A tyrosine in a helical stretch is the most distinctive residue of this site, which also offers methionines, acidic side chains and the surface of several strands. The target is a glyoxalase/fosfomycin resistance/dioxygenase domain-containing protein from Bacilli.

Target sequence: MIKAVTYFNFENSLEALEYYKNNFNAEVVTRTMGNDPVFRDMPDEYKMPEEVAKKFVMNAEFNILGRTFMVSDTIGNKPINNEGVNVCFTFDGDNDVERERITEFFYKAIERGCEEVMPLDKTEWTDLYGMFKDPFGITWMVNAVYEEIQ

The starting minibinder, 66 residues long: SDRERARAKIALAGRLIARVLEERGEDGEVRAQTKDLHEQVIAAVMLNAPARSYDRIIARLRALLQ

The two are predicted to dock like this:
Amino acid sequence: MIKAVTYFNFENSLEALEYYKNNFNAEVVTRTMGNDPVFRDMPDEYKMPEEVAKKFVMNAEFNILGRTFMVSDTIGNKPINNEGVNVCFTFDGDNDVERERITEFFYKAIERGCEEVMPLDKTEWTDLYGMFKDPFGITWMVNAVYEEIQ
Amino acid sequence: SDRERARAKIALAGRLIARVLEERGEDGEVRAQTKDLHEQVIAAVMLNAPARSYDRIIARLRALLQ
């Protein structure tokens, strides 16, 4: 079975993780830093300097609204541009619990400083749709769908 | 847990890399292969790879000690 995992790259993933933890109720499942004890016995010539390693996220796995994401810090000097990246949470529009979770997620994001791109509202194709951009350039969308019973 | 097993294998790979460089590090081909295997450990860590992903890397490191 083929699966996709949304994998972010940031210049400062610790900052992004703290933001998502506090503002999107993200749950950090695992996190491996550049100075993780599993690297203790690695030859010094292969290690990054401690000052860099202690702040460098090798990989972190986190959940938002029950979906898994991964993140690592960028390697090299190039700036990161996430302006074209969108994550869309589709949810069962007839499920009141999911509607409440999505509504709370969206309004908390706006309250916590995300840029509202499309207000959470009814559209011609659905009863609940909205779009916002976070401080790291990721665009988040929510869209109610009405699935057939299959 | 698989994560605990993966972490143990990452640590083992690090010890094997250190041993290869200490015992065989003056051999340029051995050093080049060891660097490649280190890079593969790092790539696997950056994917939060399951424990089994490290098994062939470890086997190749052990072979370099022979």
């Amino acid at each position: 079975m083929i699966k996709a995992v949304t994998y972010f790259n940031f210049e400062n993933s610790l900052e992004a993780l703290e933001y998502y933890k506090n503002n999107f109720n993200a749950e950090v499942v695992t996190r491996t830093m550049g100075n993780d004890p599993v690297f203790r016995d690695m030859p010094d010539e292969y290690k990054m300097p401690e000052e860099v390693a202690k702040k460098f996220v090798m990989n972190a796995e986190f959940n938002i609204l029950g979906r898994t994401f991964m993140v690592s810090d960028t390697i090299g000097n190039k700036p990161i541009n996430n302006e074209g990246v969108n994550v869309c949470f589709t949810f069962d529009g007839d499920n009141d619990v999911e509607r409440e979770r999505i509504t709370e997620f969206f309004y908390k994001a706006i309250e916590r400083g995300c840029e509202e791109v499309m207000p959470l509202d009814k559209t011609e194709w659905t009863d609940l749709y909205g779009m916002f951009k976070d401080p790291f350039g990721i665009t988040w969308m929510v869209n109610a769908v009405y699935e057939e019973i299959q | 847990s698989d994560r605990e097993r993966a972490r143990a294998k990452i640590a083992l790979a690090g010890r094997l890399i250190a041993r290869v460089l200490e015992e065989r590090g003056e051999d340029g081909e051995v050093r080049a292969q060891t660097k490649d295997l280190h890079e593969q450990v790092i790539a696997a860590v950056m994917l939060n790879a399951p424990a089994r992903s490290y098994d062939r890397i470890i086997a190749r490191l052990r072979a370099l000690l022979q």

Every structure and binding effect described here is computed, not measured. At the outset, binder helix 1 lies along the target from D36 to that tyrosine, Y46, while helix 2 runs from Y46 to the strands around M58. Each step makes one replacement in the parent sequence, meaning the best design so far.

## Step 1: L21I

Is L21I predicted to improve on the parent sequence? No, the two are roughly equal. Leucine in helix 1 rests against target P43 and Y46, whereas isoleucine only grazes them. The looser fit seems to cost little, and L21 stays.

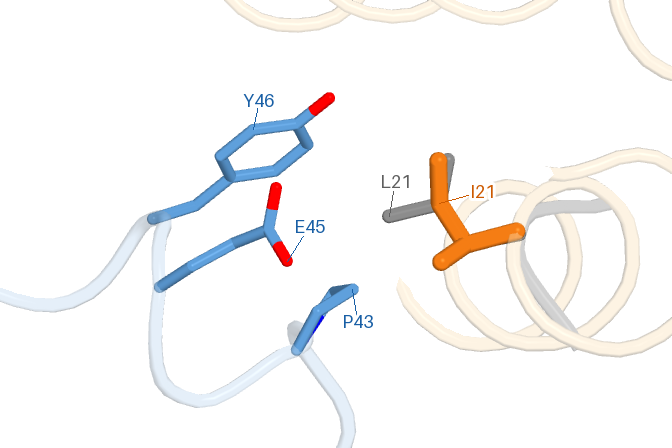
L21I beside target P43, E45 and Y46, with the old side chain gray, the new one orange and target residues blue. The close-ups each come from a single predicted structure, whose polar contacts are dashed; the text counts only contacts that most of the models share.

## Step 2: I10V

Would the predictions agree that I10V makes a better binder? They disagree; it is about equal to the parent sequence. Valine is one carbon smaller but still meets target V38 and F39 from helix 1, which apparently suffices for this nonpolar patch. I10 is retained.

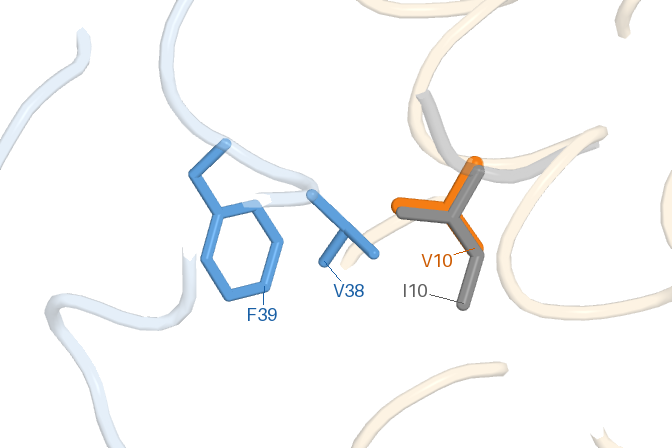
I10V with target V38 and F39.

## Step 3: R3V

Is the R3V variant modelled as a poorer binder than the parent sequence? No, as an equivalent one. Arginine near the start of helix 1 leans on target T30, while valine makes no lasting contact. That interaction therefore looks dispensable, though R3 remains.

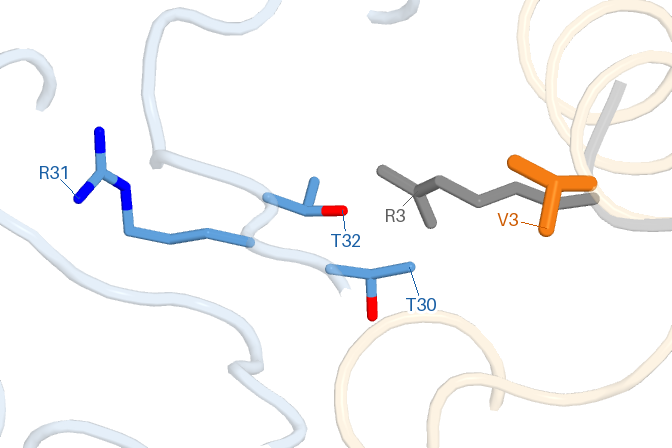
R3V with target T30, R31 and T32.

## Step 4: I17M

Is I17M expected to harm binding? No, it is likely beneficial. Isoleucine in helix 1 touches target M42, P43 and Y46. Methionine keeps P43 and Y46, and binder T34 now also settles against Y46. The flexible, unbranched side chain may let both helices fit around the tyrosine more comfortably. I17M is carried forward.

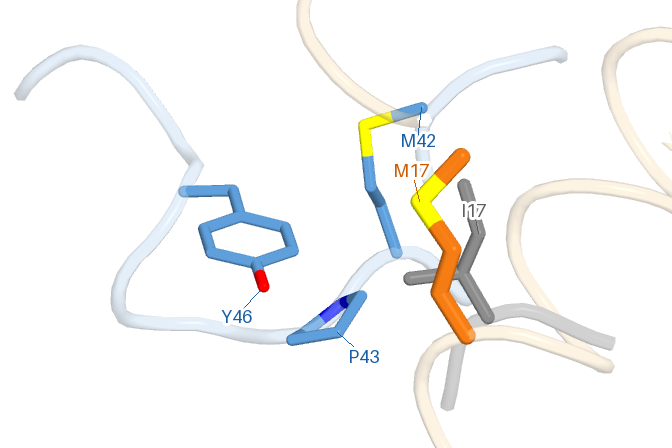
I17M with target M42, P43 and Y46.

## Step 5: G14Q

Is G14Q a predicted improvement on the parent sequence? No, a step backward. Glycine in helix 1 lightly brushes target D41, M42 and P43, and glutamine presses against F39, D41 and M42. Binder R3 gains a hydrogen bond to target T32, but binder A18 loses its contact with P43. The added bulk may prop the helix away from the target loop, so G14 stays.

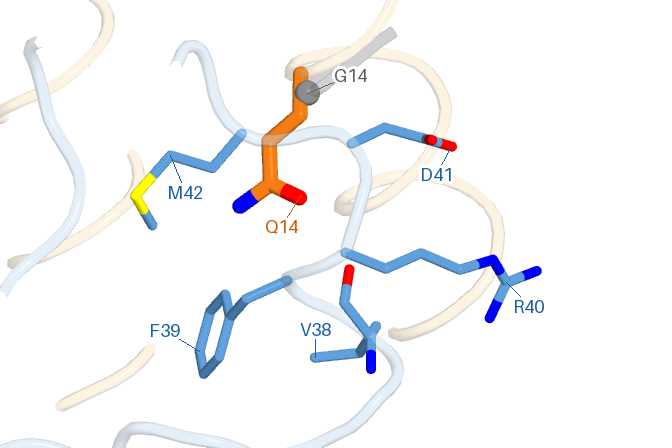
G14Q with target V38, F39, R40, D41 and M42.

## Step 6: T34S

Does the claim that T34S binds better hold up? No, its predicted binding is about equal to that of the parent sequence. Threonine in helix 2 lies against target Y46, and serine hydrogen-bonds to it instead. The polar contact may simply offset the lost packing. T34 is kept.

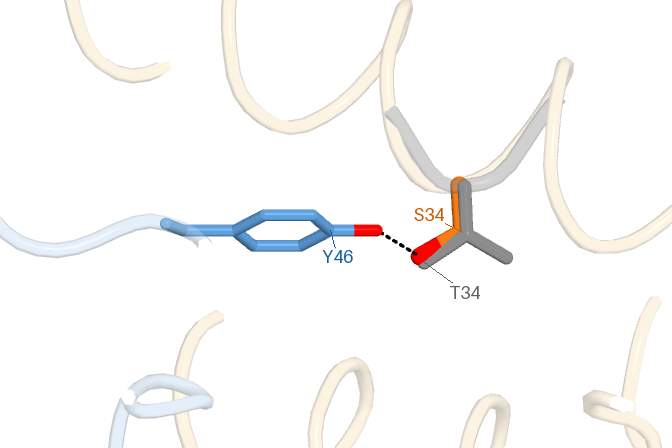
T34S with target Y46.

## Step 7: A11L

Does A11L make a poorer binder? No, it is computed to be equivalent. Alanine in helix 1 scarcely reaches target V38, while leucine contacts V38, R40 and D41. However, binder R15 now sits near target R40, and repulsion between these positive charges could cancel the extra packing. A11 remains.

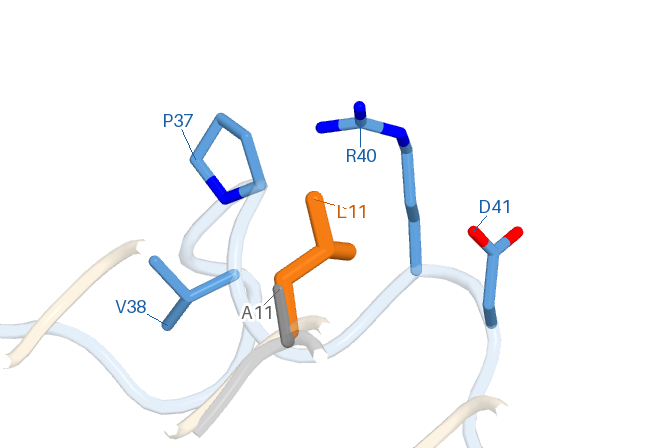
A11L with target P37, V38, R40 and D41.

## Step 8: M46R

Is M46R likely to hurt binding? No, it is predicted to help. Binder M46, in helix 2, makes backbone hydrogen bonds to target Y7 and N59 and lies against M58. Arginine preserves these, reaches I75, and adds hydrogen bonds to S72 and the backbone of D73. Its long stem probably stands in for methionine while its tip engages polar groups nearby. M46R joins the parent sequence.

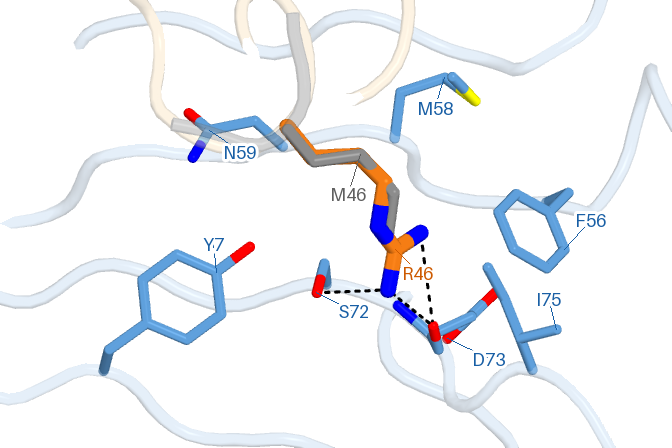
M46R with target Y7, M58, N59, S72, D73 and I75.

## Step 9: N48L

Is N48L predicted to be an advance on the parent sequence? No, a large step backward. Asparagine, in the loop after helix 2, hydrogen-bonds to target E61. Leucine trades that bond for packing against E61 and M70. Covering a carboxylate without offering it a polar partner is usually costly, and that is a plausible explanation here. N48 stays.

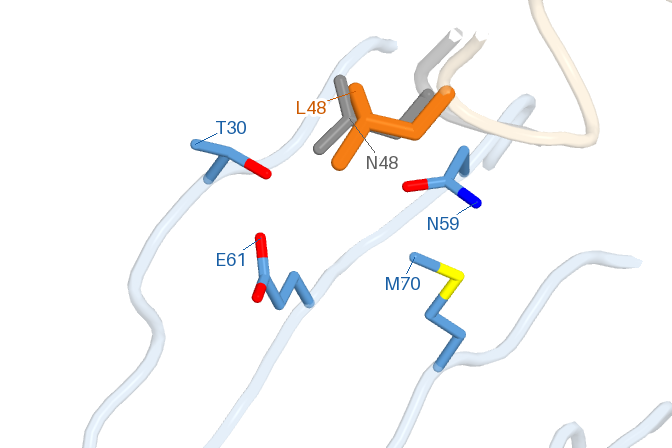
N48L with target T30, N59, E61 and M70.

## Step 10: R46S

Would it be fair to call the R46S variant a better binder? No, it is predicted to bind far worse than the parent sequence. The backbone hydrogen bonds to target Y7 and N59 survive, but serine loses the packing with M58 and I75 and the bonds to S72 and D73. Polarity alone appears insufficient without the reach that methionine and arginine share. R46 is retained.

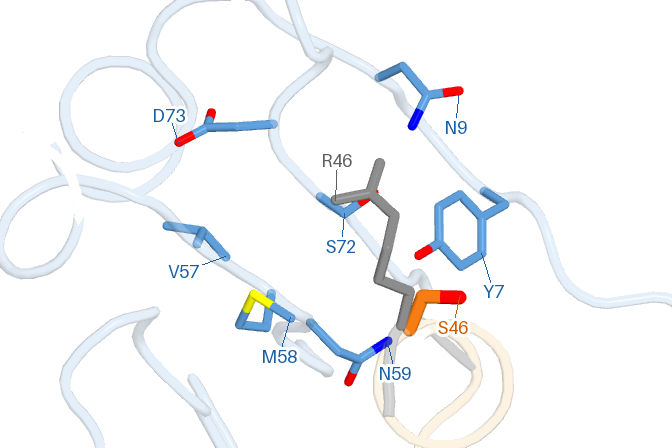
R46S with target Y7, M58, N59, S72 and D73.

## Step 11: L21K

Is the L21K variant a poorer binder than the parent sequence? No, it is modelled as equivalent. Lysine still lies along target P43 and E45 but leaves Y46. It forms a salt bridge with E45 as binder R31 loses its own, so one charge pair seems merely to replace another. L21 is kept.

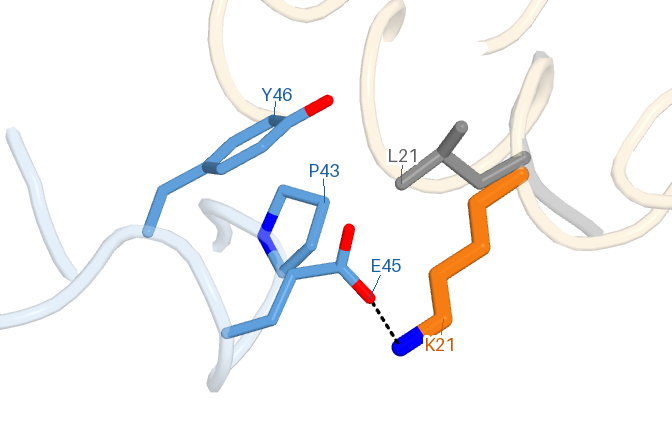
L21K with target P43, E45 and Y46.

## Step 12: K35E

Is K35E expected to damage binding? No, it is likely neutral. Lysine in helix 2 rests on target Y46 and shares a backbone hydrogen bond with it. Glutamate keeps only the bond, suggesting that neither the packing nor the positive charge is essential. K35 remains.

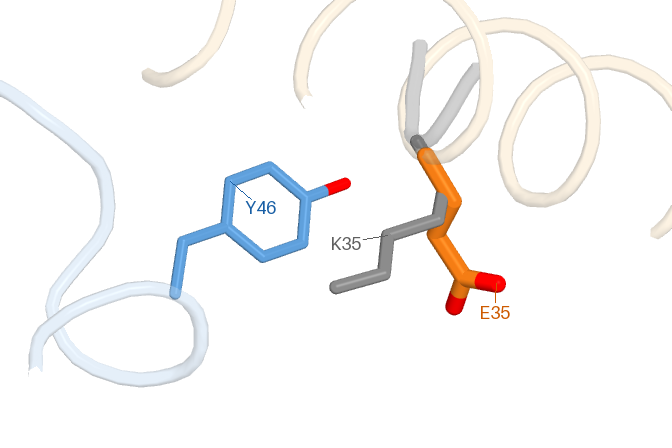
K35E with target Y46.

## Step 13: T34V

Does T34V improve on the parent sequence? No, the predictions are roughly equal. Valine resembles threonine in shape and likewise touches target Y46, although contacts between binder L21 and target E45, and between binder K35 and Y46, drop away. With serine also tolerated, this position appears to accept small side chains with or without a hydroxyl. T34 stays.

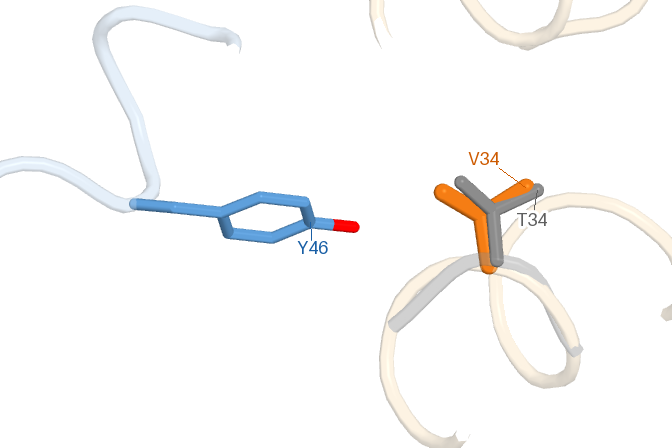
T34V with target Y46.

## Step 14: K35V

Do the predictions support calling K35V a better binder? No, they have it binding worse than the parent sequence. Valine maintains packing with target Y46 but loses the backbone hydrogen bond that lysine and glutamate both make. Branched close to the backbone and less suited to a helix, it may disturb the geometry that bond needs. K35 is retained.

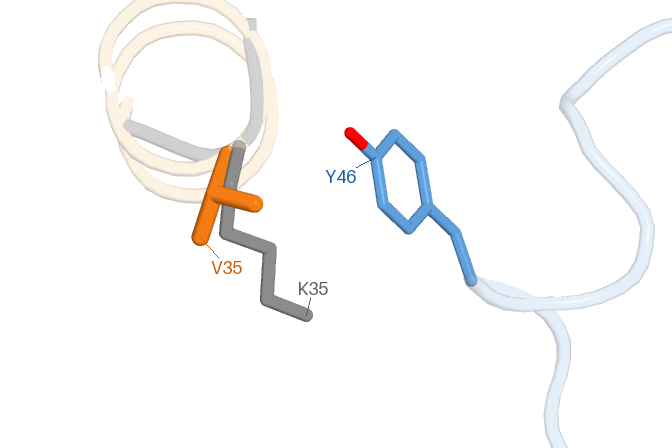
K35V with target Y46.

## Step 15: I10G

Is the I10G variant predicted to be a poorer binder? Yes, poorer than the parent sequence. Glycine gives up target F39 and hardly meets V38, and binder R7 also slips off V38. New contacts from binder V41 to target M42 and from binder I42 to F39 do not make up the difference. Since valine is tolerated, the patch probably needs a nonpolar side chain to cover it; glycine may also weaken the helix. I10 stays.

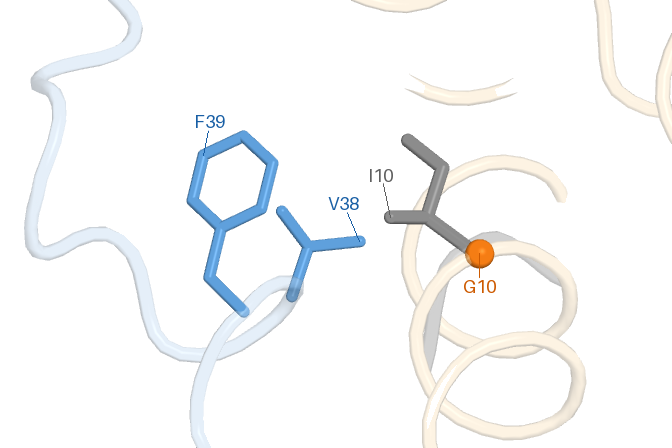
I10G with target V38 and F39.

## Step 16: A44L

Is A44L likely to be harmful to binding? No, it is predicted to be beneficial. Neither alanine nor leucine at this helix 2 position touches the target consistently, so the contacts do not explain the gain. A44L is carried forward.

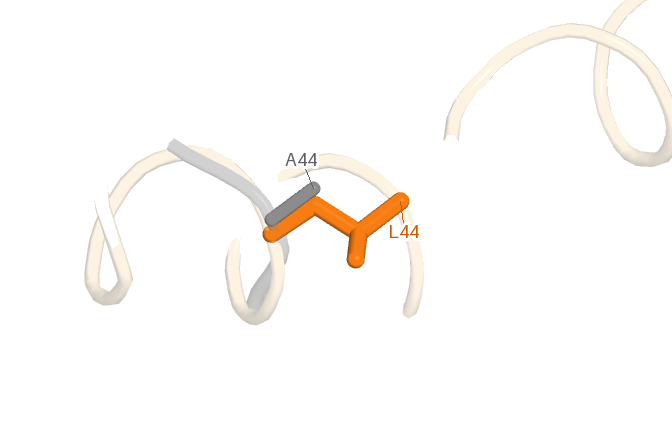
A44L, with no target residue close enough to be drawn.

## What the target favors

The best design overall is I17M+M46R+A44L. It is predicted to bind far better than the starting design, and its interface is modelled with confidence.

Final sequence: SDRERARAKIALAGRLMARVLEERGEDGEVRAQTKDLHEQVIALVRLNAPARSYDRIIARLRALLQ

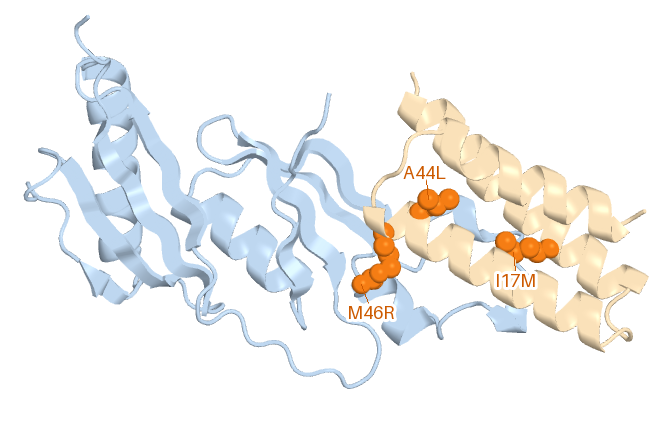
The final complex, with the target pale blue, the binder pale orange and side chains that differ from the start as orange spheres.

At the target's strands, the predictions favor reach and well-placed hydrogen bonds. Binder position 46 does best with arginine, which lies across target M58 and I75 and bonds to S72 and D73. Binder position 48 favors asparagine as a polar partner for target E61. A short serine at the former or a nonpolar leucine at the latter brings the largest predicted losses.

Along the target's helices and the loop between them, the predictions favor a close fit. Binder position 10 needs a nonpolar side chain such as isoleucine or valine over target V38 and F39, and position 17 prefers methionine to isoleucine against P43 and Y46. Position 35 should preserve its backbone hydrogen bond with Y46, as lysine and glutamate do. Leucine at binder position 44 is also favored, for reasons that remain unclear.

Glycine at binder position 10, glutamine in place of G14 and valine at position 35 are best avoided. Positions 3, 11, 21 and 34 tolerate the replacements tried, but a new contact there brings no predicted gain when it displaces another or comes with like charges drawing together.